The target is the transcription elongation factor GreA/GreB C-terminal domain-containing protein from Micrococcales.

Target sequence: MEDVVEKIWMTPTALQRLQEELAELTRGGAQSSARARELRGLIEHAEVAAKPDDGRVEPGMQVSVRFESTGREATFLLGSRALAGLDPTVEVDVYSADSPLGRALVGSTVGSTVTFTPPAGQQRVSVLAAVPFA

Starting minibinder: HVNYTLKMKKKNGVIKVVINISSSKFNYTLKLIVEKDKDGDIIATGYLYDGKKLIEEFTEVLSSKITKEEIKRQAINIVYEYFGIRLEEQ

Backbone model:
Amino acid sequence: MEDVVEKIWMTPTALQRLQEELAELTRGGAQSSARARELRGLIEHAEVAAKPDDGRVEPGMQVSVRFESTGREATFLLGSRALAGLDPTVEVDVYSADSPLGRALVGSTVGSTVTFTPPAGQQRVSVLAAVPFA
Amino acid sequence: HVNYTLKMKKKNGVIKVVINISSSKFNYTLKLIVEKDKDGDIIATGYLYDGKKLIEEFTEVLSSKITKEEIKRQAINIVYEYFGIRLEEQ
């Protein structure tokens, strides 16, 4: 029953690396280890398809933002650093979708301004672009 | 102006990055511990503090090709994502 289970976006290469590690653990007799359990969960929930090019931010998108307090802009792949790090061809900065900033960005649309509230106080962030990571 | 320190050192194959960010109103710390596991994966464990209070802990796998400069850049980005403070590279 996958309808209620959240998918975890990753590159196809990252998924292949997880599958290879699980296979190695299985051949070594460690199929019941905590690591093997973790890998099976990640693989079961993996999503490798490119996200729709619809201007909505979600993990798997390359996102450009402007921090309104400073005027600084940043462009990054929104996702898991751990999973993106398994793919050496990912050369863009990766920001965590689970960080306070990442959580504020997920579900927003290009042209909107979101807020997140780090310990020092609320900050405004404008979404300038969001394109599927290819 | 926000005053900060960034210290990186390697001991026994473990890289530790500590970023402390302070002003008269706050004292934030990122401690990032980077080590290589037996399979060659680079594991980063991050600890984020407000004063002495641990407010966040996470673990991530980094690229096996990561350099010390990239670890520093990632630590700065983590501070931005969690504390909303963009540090200038010095």
């Amino acid at each position: 029953m996958e309808d209620v289970v959240e998918k975890i976006w990753m590159t196809p290469t990252a998924l292949q690396r997880l599958q290879e590690e699980l296979a190695e653990l299985t051949r070594g007799g460690a199929q019941s280890s905590a690591r093997a359990r973790e890998l099976r969960g990640l693989i079961e929930h993996a999503e490798v398809a490119a996200k729709p090019d619809d201007g909505r931010v979600e993990p798997g998108m390359q996102v450009s933002v402007r921090f309104e307090s400073t005027g600084r802009e940043a462009t990054f792949l929104l996702g898991s650093r751990a999973l993106a790090g398994l793919d050496p061809t990912v050369e863009v900065d990766v920001y965590s979708a689970d960080s306070p900033l990442g959580r504020a960005l997920v579900g927003s649309t290009v042209g909107s301004t979101v807020t997140f509230t780090p310990p020092a106080g609320q900050q405004r962030v404008s979404v300038l672009a969001a394109v599927p990571f290819a | 102006h926000v005053n900060y320190t960034l210290k990186m050192k390697k001991k026994n194959g473990v890289i530790k990055v500590v970023i402390n960010i302070s002003s008269s109103k706050f004292n934030y710390t990122l401690k990032l511990i980077v080590e290589k596991d037996k399979d060659g994966d680079i594991i980063a464990t991050g600890y984020l503090y407000d004063g002495k209070k641990l407010i966040e802990e996470f673990t991530e796998v980094l690229s096996s090709k990561i350099t010390k400069e990239e670890i520093k850049r990632q630590a700065i980005n983590i501070v931005y994502e969690y504390f909303g403070i963009r540090l200038e590279e010095q």

Every structure and binding outcome here comes from computation, with nothing measured experimentally.

## Mutant 1: S63→H, E81→V, R86→Q

Computationally, this mutant binds far worse than the starting design, our first reference. No reliable pose emerges. Binder E81, on the helix, normally forms a salt bridge with target R81, packs against Y95 and S99, and hydrogen-bonds to the S96 backbone. Valine has neither charge nor polar atoms, making it a likelier culprit than the two loop swaps.

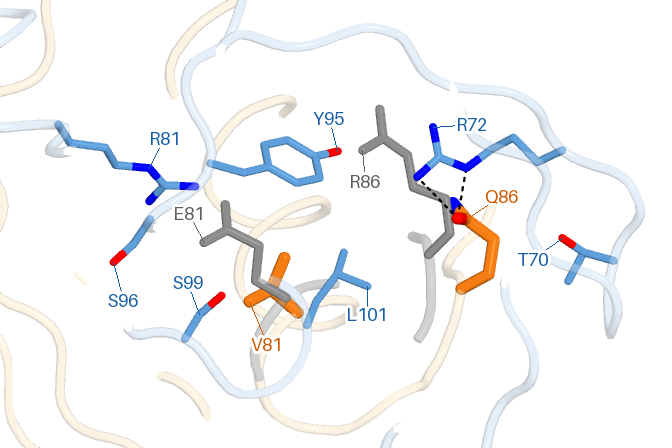
E81→V and R86→Q near target R72, R81 and Y95, with old side chains gray, new ones orange and target residues blue. Dashes in these pictures mark polar contacts in a single prediction; the text follows the consensus of the predictions, so the two can differ.

## Mutant 2: D41→N, R86→E

All told, this variant is predicted to bind more strongly, and it becomes the reference. Binder loop residue R86 sat beside target R72, positive against positive. Glutamate turns that into a salt bridge, replacing the one from binder E88. Strand residue N41 only grazes target R35 and E38, so relieving the repulsion is the more plausible gain.

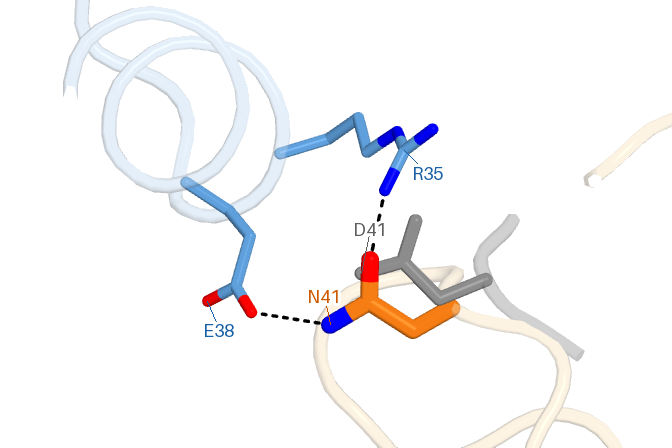
D41→N near target R35 and E38, with the old binder laid onto the new pose.

## Mutant 3: Y28→W, I55→R, E60→N

Against the reference, this mutant's modelled hold is looser. All three swaps lie on strands, and each costs a contact. W28 packs on target P119 and A120 but lacks tyrosine's hydrogen bond to the A120 backbone. R55 leaves P119, and neutral N60 loses the salt bridge to target R81. The pose also shifts.

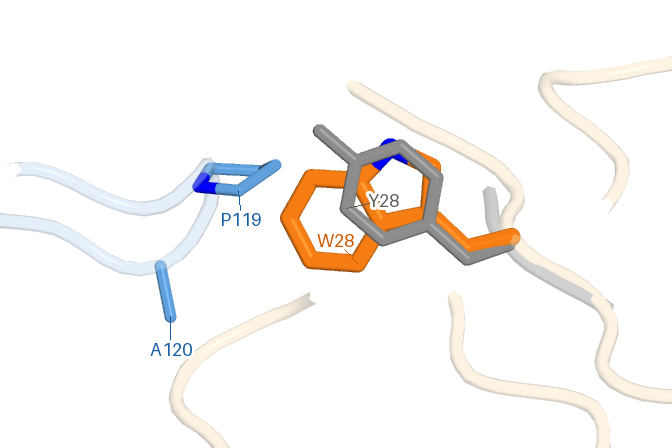
Y28→W near target P119 and A120, with the old binder overlaid on the new pose.

## Mutant 4: V61→L, N77→D

In this variant, predicted recognition of the target is poorer. On the binder helix, D77 still packs against target Y95 but brings a negative charge close to D93, which probably hurts. The larger strand residue L61 reaches target G85 and L86, while the pose shifts and binder I55 loses touch with target P119.

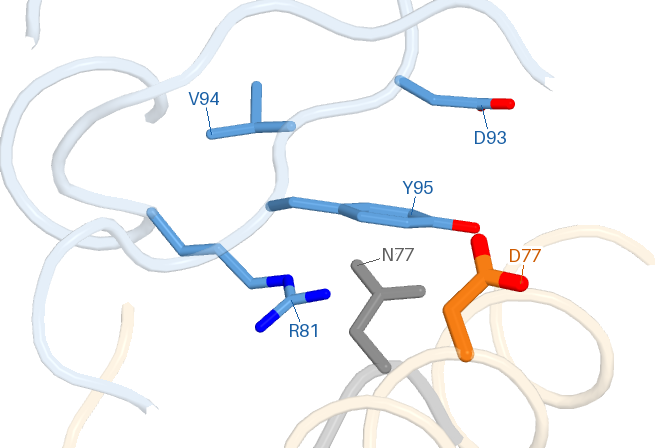
N77→D near target D93 and Y95.

## Mutant 5: Y28→T, N41→D, Y82→F

The computed effect of these swaps is unfavorable. Binder F82 covers target S99 and P100 just as tyrosine did. The visible losses lie elsewhere: the shorter T28 keeps target P119 but drops the hydrogen bond to A120, and D41 gives up the light contact with target R35 and E38.

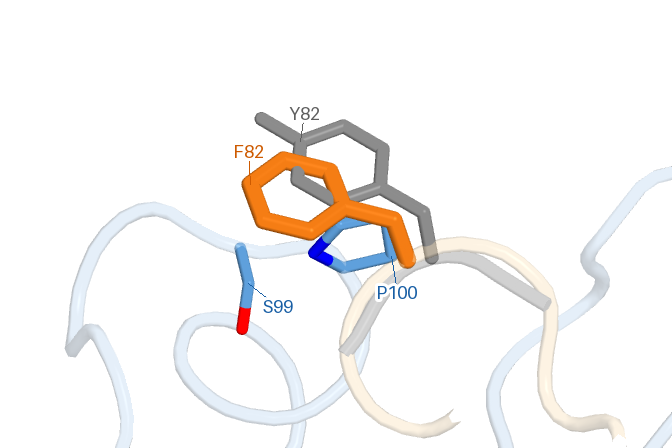
Y82→F beside target S99 and P100.

## Mutant 6: N77→E, E81→R

What this pair does to predicted binding is reduce it sharply. The complex has no dependable pose. Judging from the reference, both helix swaps would put like charges together: the binder's new arginine faces target R81, and its new glutamate lies near target D93.

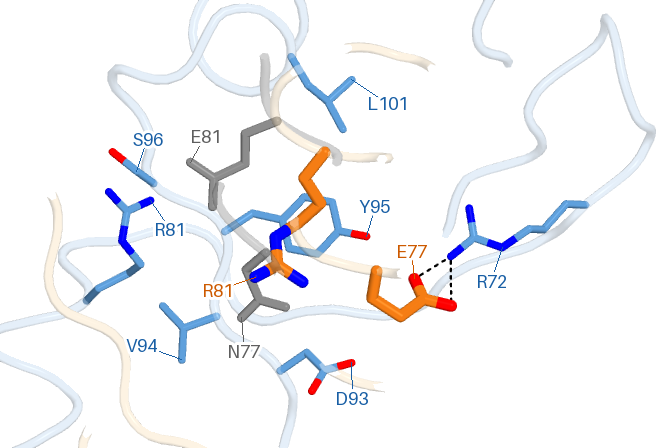
E81→R and N77→E near target R81, D93 and Y95.

## Mutant 7: N77→M, E81→Y

The binder carrying these swaps compares very unfavorably with the reference in the modelling. Again, no pose can be trusted. Both old residues packed against target Y95, and methionine and tyrosine might seem suited to that. But tyrosine cannot replace the salt bridge to target R81, and it may be too bulky.

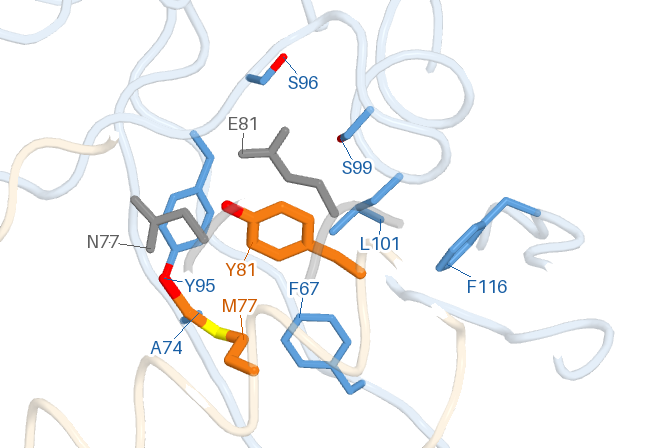
E81→Y and N77→M near target Y95, S99 and L101.

## Mutant 8: Y28→H, E81→N

Overall, this mutant is expected to bind much more weakly. With no settled pose, we can only reason from the old contacts. Asparagine is shorter than glutamate and uncharged, so polarity alone may not satisfy target R81. Binder H28 also offers less hydrophobic surface to target P119.

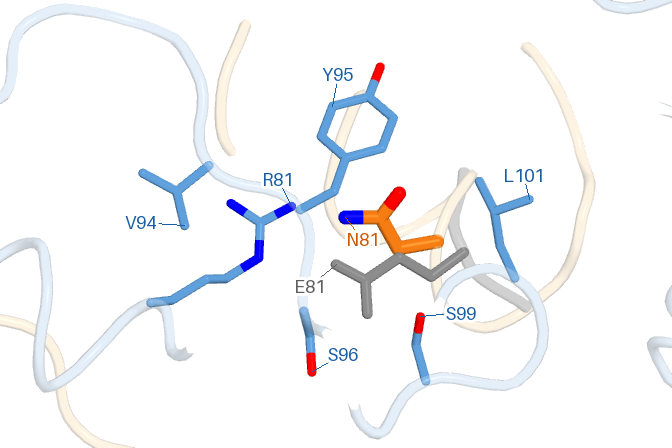
E81→N near target R81, S96 and S99.

## Mutant 9: E81→Q, Y82→D, E86→Q

Next to the reference, the predicted grip is far looser. The binder docks in a shifted pose. Q81 hydrogen-bonds to target R81, and D82 takes over the salt bridge, but the tyrosine's packing on target S99 and P100 disappears. Binder Q86 trades its salt bridge with target R72 for contact with F67. Relocating a charge apparently cannot make up for these losses.

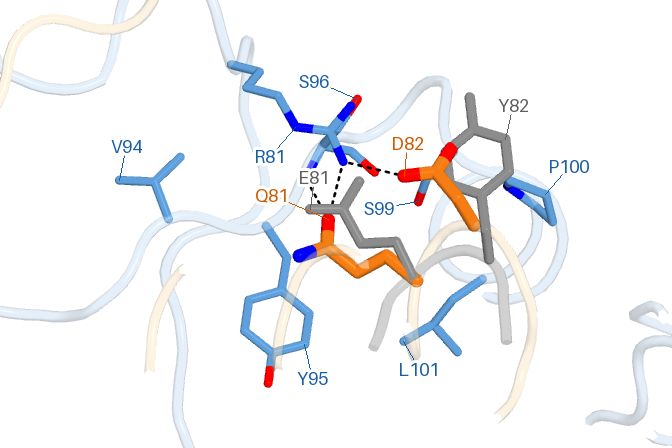
E81→Q and Y82→D near target R81, S99 and P100.

## Mutant 10: E81→L, Y82→V

Modelled recognition is much poorer with this pair. No convincing pose forms. Leucine removes the binder's charge opposite target R81, and valine removes the ring lying against target S99 and P100. Hydrophobicity alone seems a poor match for this partly polar patch.

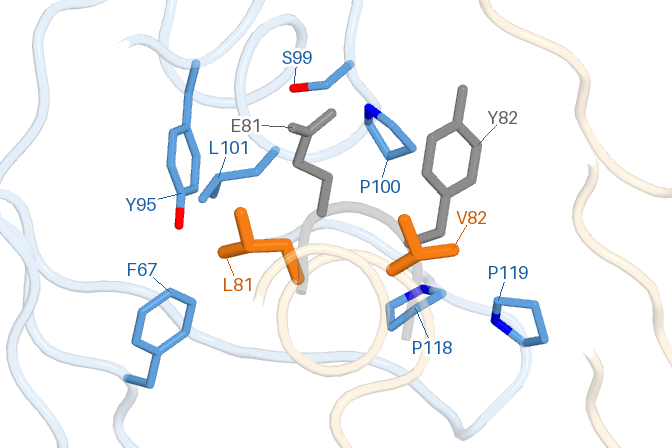
E81→L and Y82→V near target Y95, S99 and P100.

## Mutant 11: L62→F, Y80→V

These swaps come out favorable in the prediction, giving a new reference. Loop residue F62 packs on target R81 and helix residue V80 on target F67 and Y95, the same partners as before. Binder E81 gains a hydrogen bond to target S99, and the salt bridge to target R72 passes from E86 back to E88. A smaller residue 80 may let the helix seat better, though neither swap is tested alone.

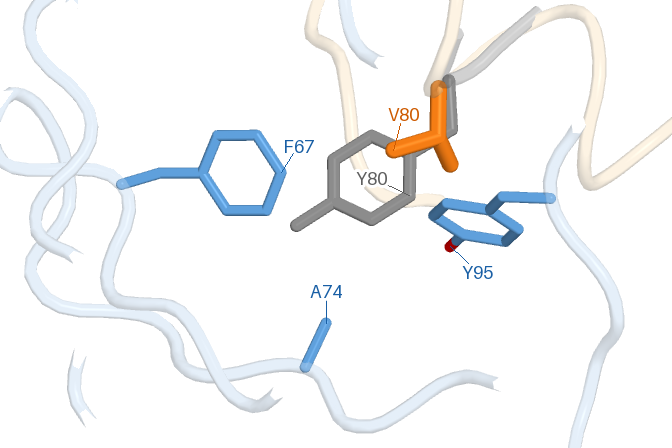
Y80→V against target F67 and Y95.

## Mutant 12: V61→P, Q74→E

What this mutant does to computed binding is improve it, so both swaps are kept. On the helix, E74 turns glutamine's hydrogen bond with target R81 into a salt bridge, joining binder E60 and E81 around that arginine. Strand residue P61 packs against target A82, which valine only brushed. Either could contribute.

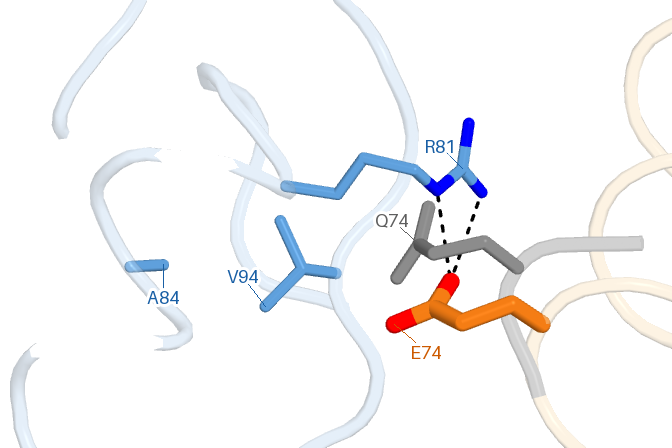
Q74→E near target R81 and A84.

## Mutant 13: Y28→F, L48→I, F83→L

Computationally, this binder compares favorably with the reference and replaces it. F28 stays on target P119 and A120 without the hydrogen bond, so that bond looks dispensable. Helix residue L83 keeps the contact with target P119, and strand position 48 makes no steady contact before or after. The contacts don't explain the gain.

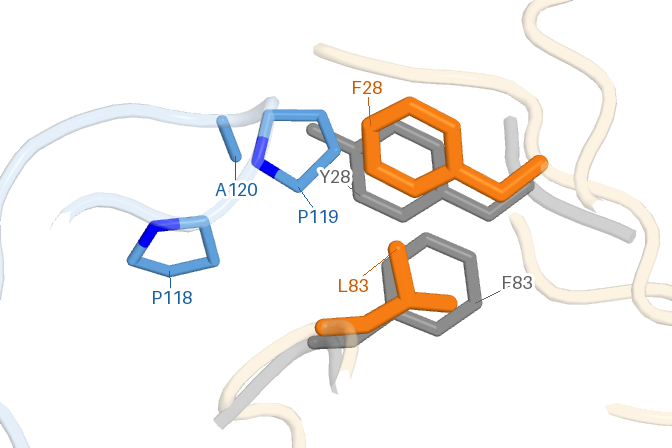
Y28→F and F83→L near target P119 and A120.

## Mutant 14: S63→N, E74→R, N77→I

On balance, this variant is predicted to bind more weakly. Binder R74 replaces a salt bridge to target R81 with like-charge repulsion, and binder F62 and I78 lose their packing on that arginine. The other swaps each cost a hydrogen bond: N63 to the target G85 backbone, and I77 to target D93.

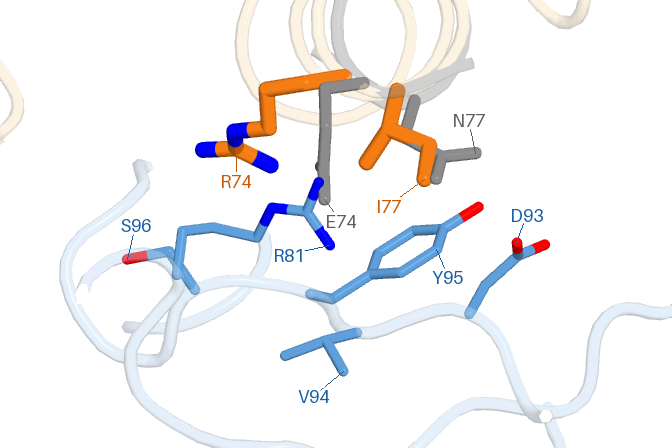
N77→I and E74→R near target R81, D93 and Y95.

## Mutant 15: N77→I, E86→L

Compared with the reference, the modelled hold is much looser. No reliable pose remains. Isoleucine cannot make binder N77's hydrogen bond to target D93, and leucine removes a negative charge beside target R72. Mutant 14 still docked with I77, which casts suspicion on binder L86 or on the combination.

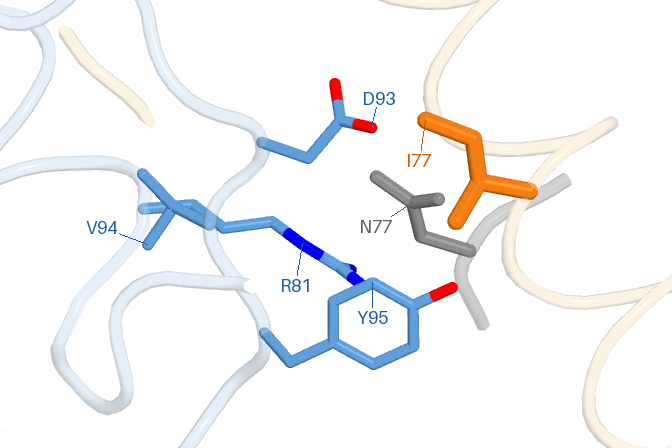
N77→I near target D93 and Y95.

## Mutant 16: I55→M, R73→K

In this variant, predicted recognition is about unchanged, and the reference stays. Binder M55 packs against target P119 as isoleucine did, and helix residue K73 preserves the salt bridge to target D93. Both swaps conserve the chemistry their partners seem to need.

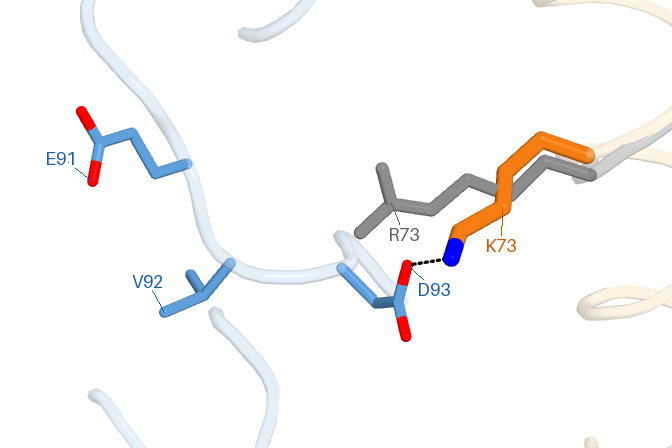
R73→K near target D93.

## Mutant 17: I55→S, N77→P

The expected effect on binding is unfavorable. The small, polar S55 hardly reaches target P119. Binder P77 keeps contact with target Y95 but loses the hydrogen bond to D93, and proline may strain the helix. Binder P61 and S63 also lose their packing on target A82.

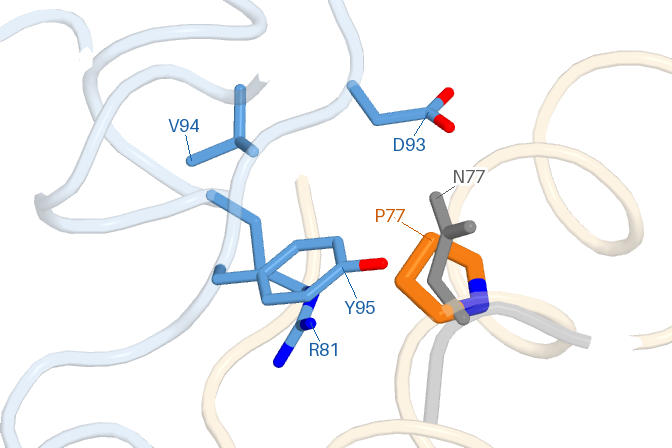
N77→P near target D93 and Y95.

## What this target wants

The best design is mutant 13, predicted to bind far better than the start, with a confidently modelled interface. It carries Y28→F, D41→N, L48→I, V61→P, L62→F, Q74→E, Y80→V, F83→L and R86→E.

Final sequence: HVNYTLKMKKKNGVIKVVINISSSKFNFTLKLIVEKDKDGNIIATGYIYDGKKLIEEFTEPFSSKITKEEIKREAINIVVEYLGIELEEQ

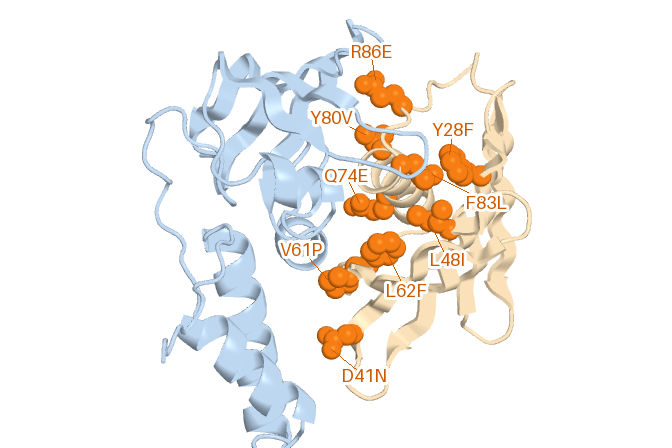
The whole final complex, with the target pale blue, the binder pale orange and side chains that differ from the start as orange spheres.

Above all, the predictions favor surrounding target R81 with glutamates at binder positions 60, 74 and 81, with F62 and I78 packed alongside. Every mutant replacing binder E81 fares far worse, although that position never changes alone. They also favor acidic residues at binder 86 and 88 near target R72. Opposite target D93, they favor arginine or lysine at binder 73 and a hydrogen-bonding asparagine at 77.

For packing, the models prefer hydrophobic residues at binder 28, 55 and 83 around target P119, with phenylalanine, isoleucine or methionine, and leucine respectively. Valine suffices at binder 80 against target F67 and Y95, and an aromatic ring at 82 covers target S99 and P100. Binder P61 and S63 suit the target surface at A82 and G85.

By these predictions, avoid positive charge facing target R81 or R72, negative charge facing D93, polar replacements around P119, and purely hydrophobic residues at binder 77 or 81.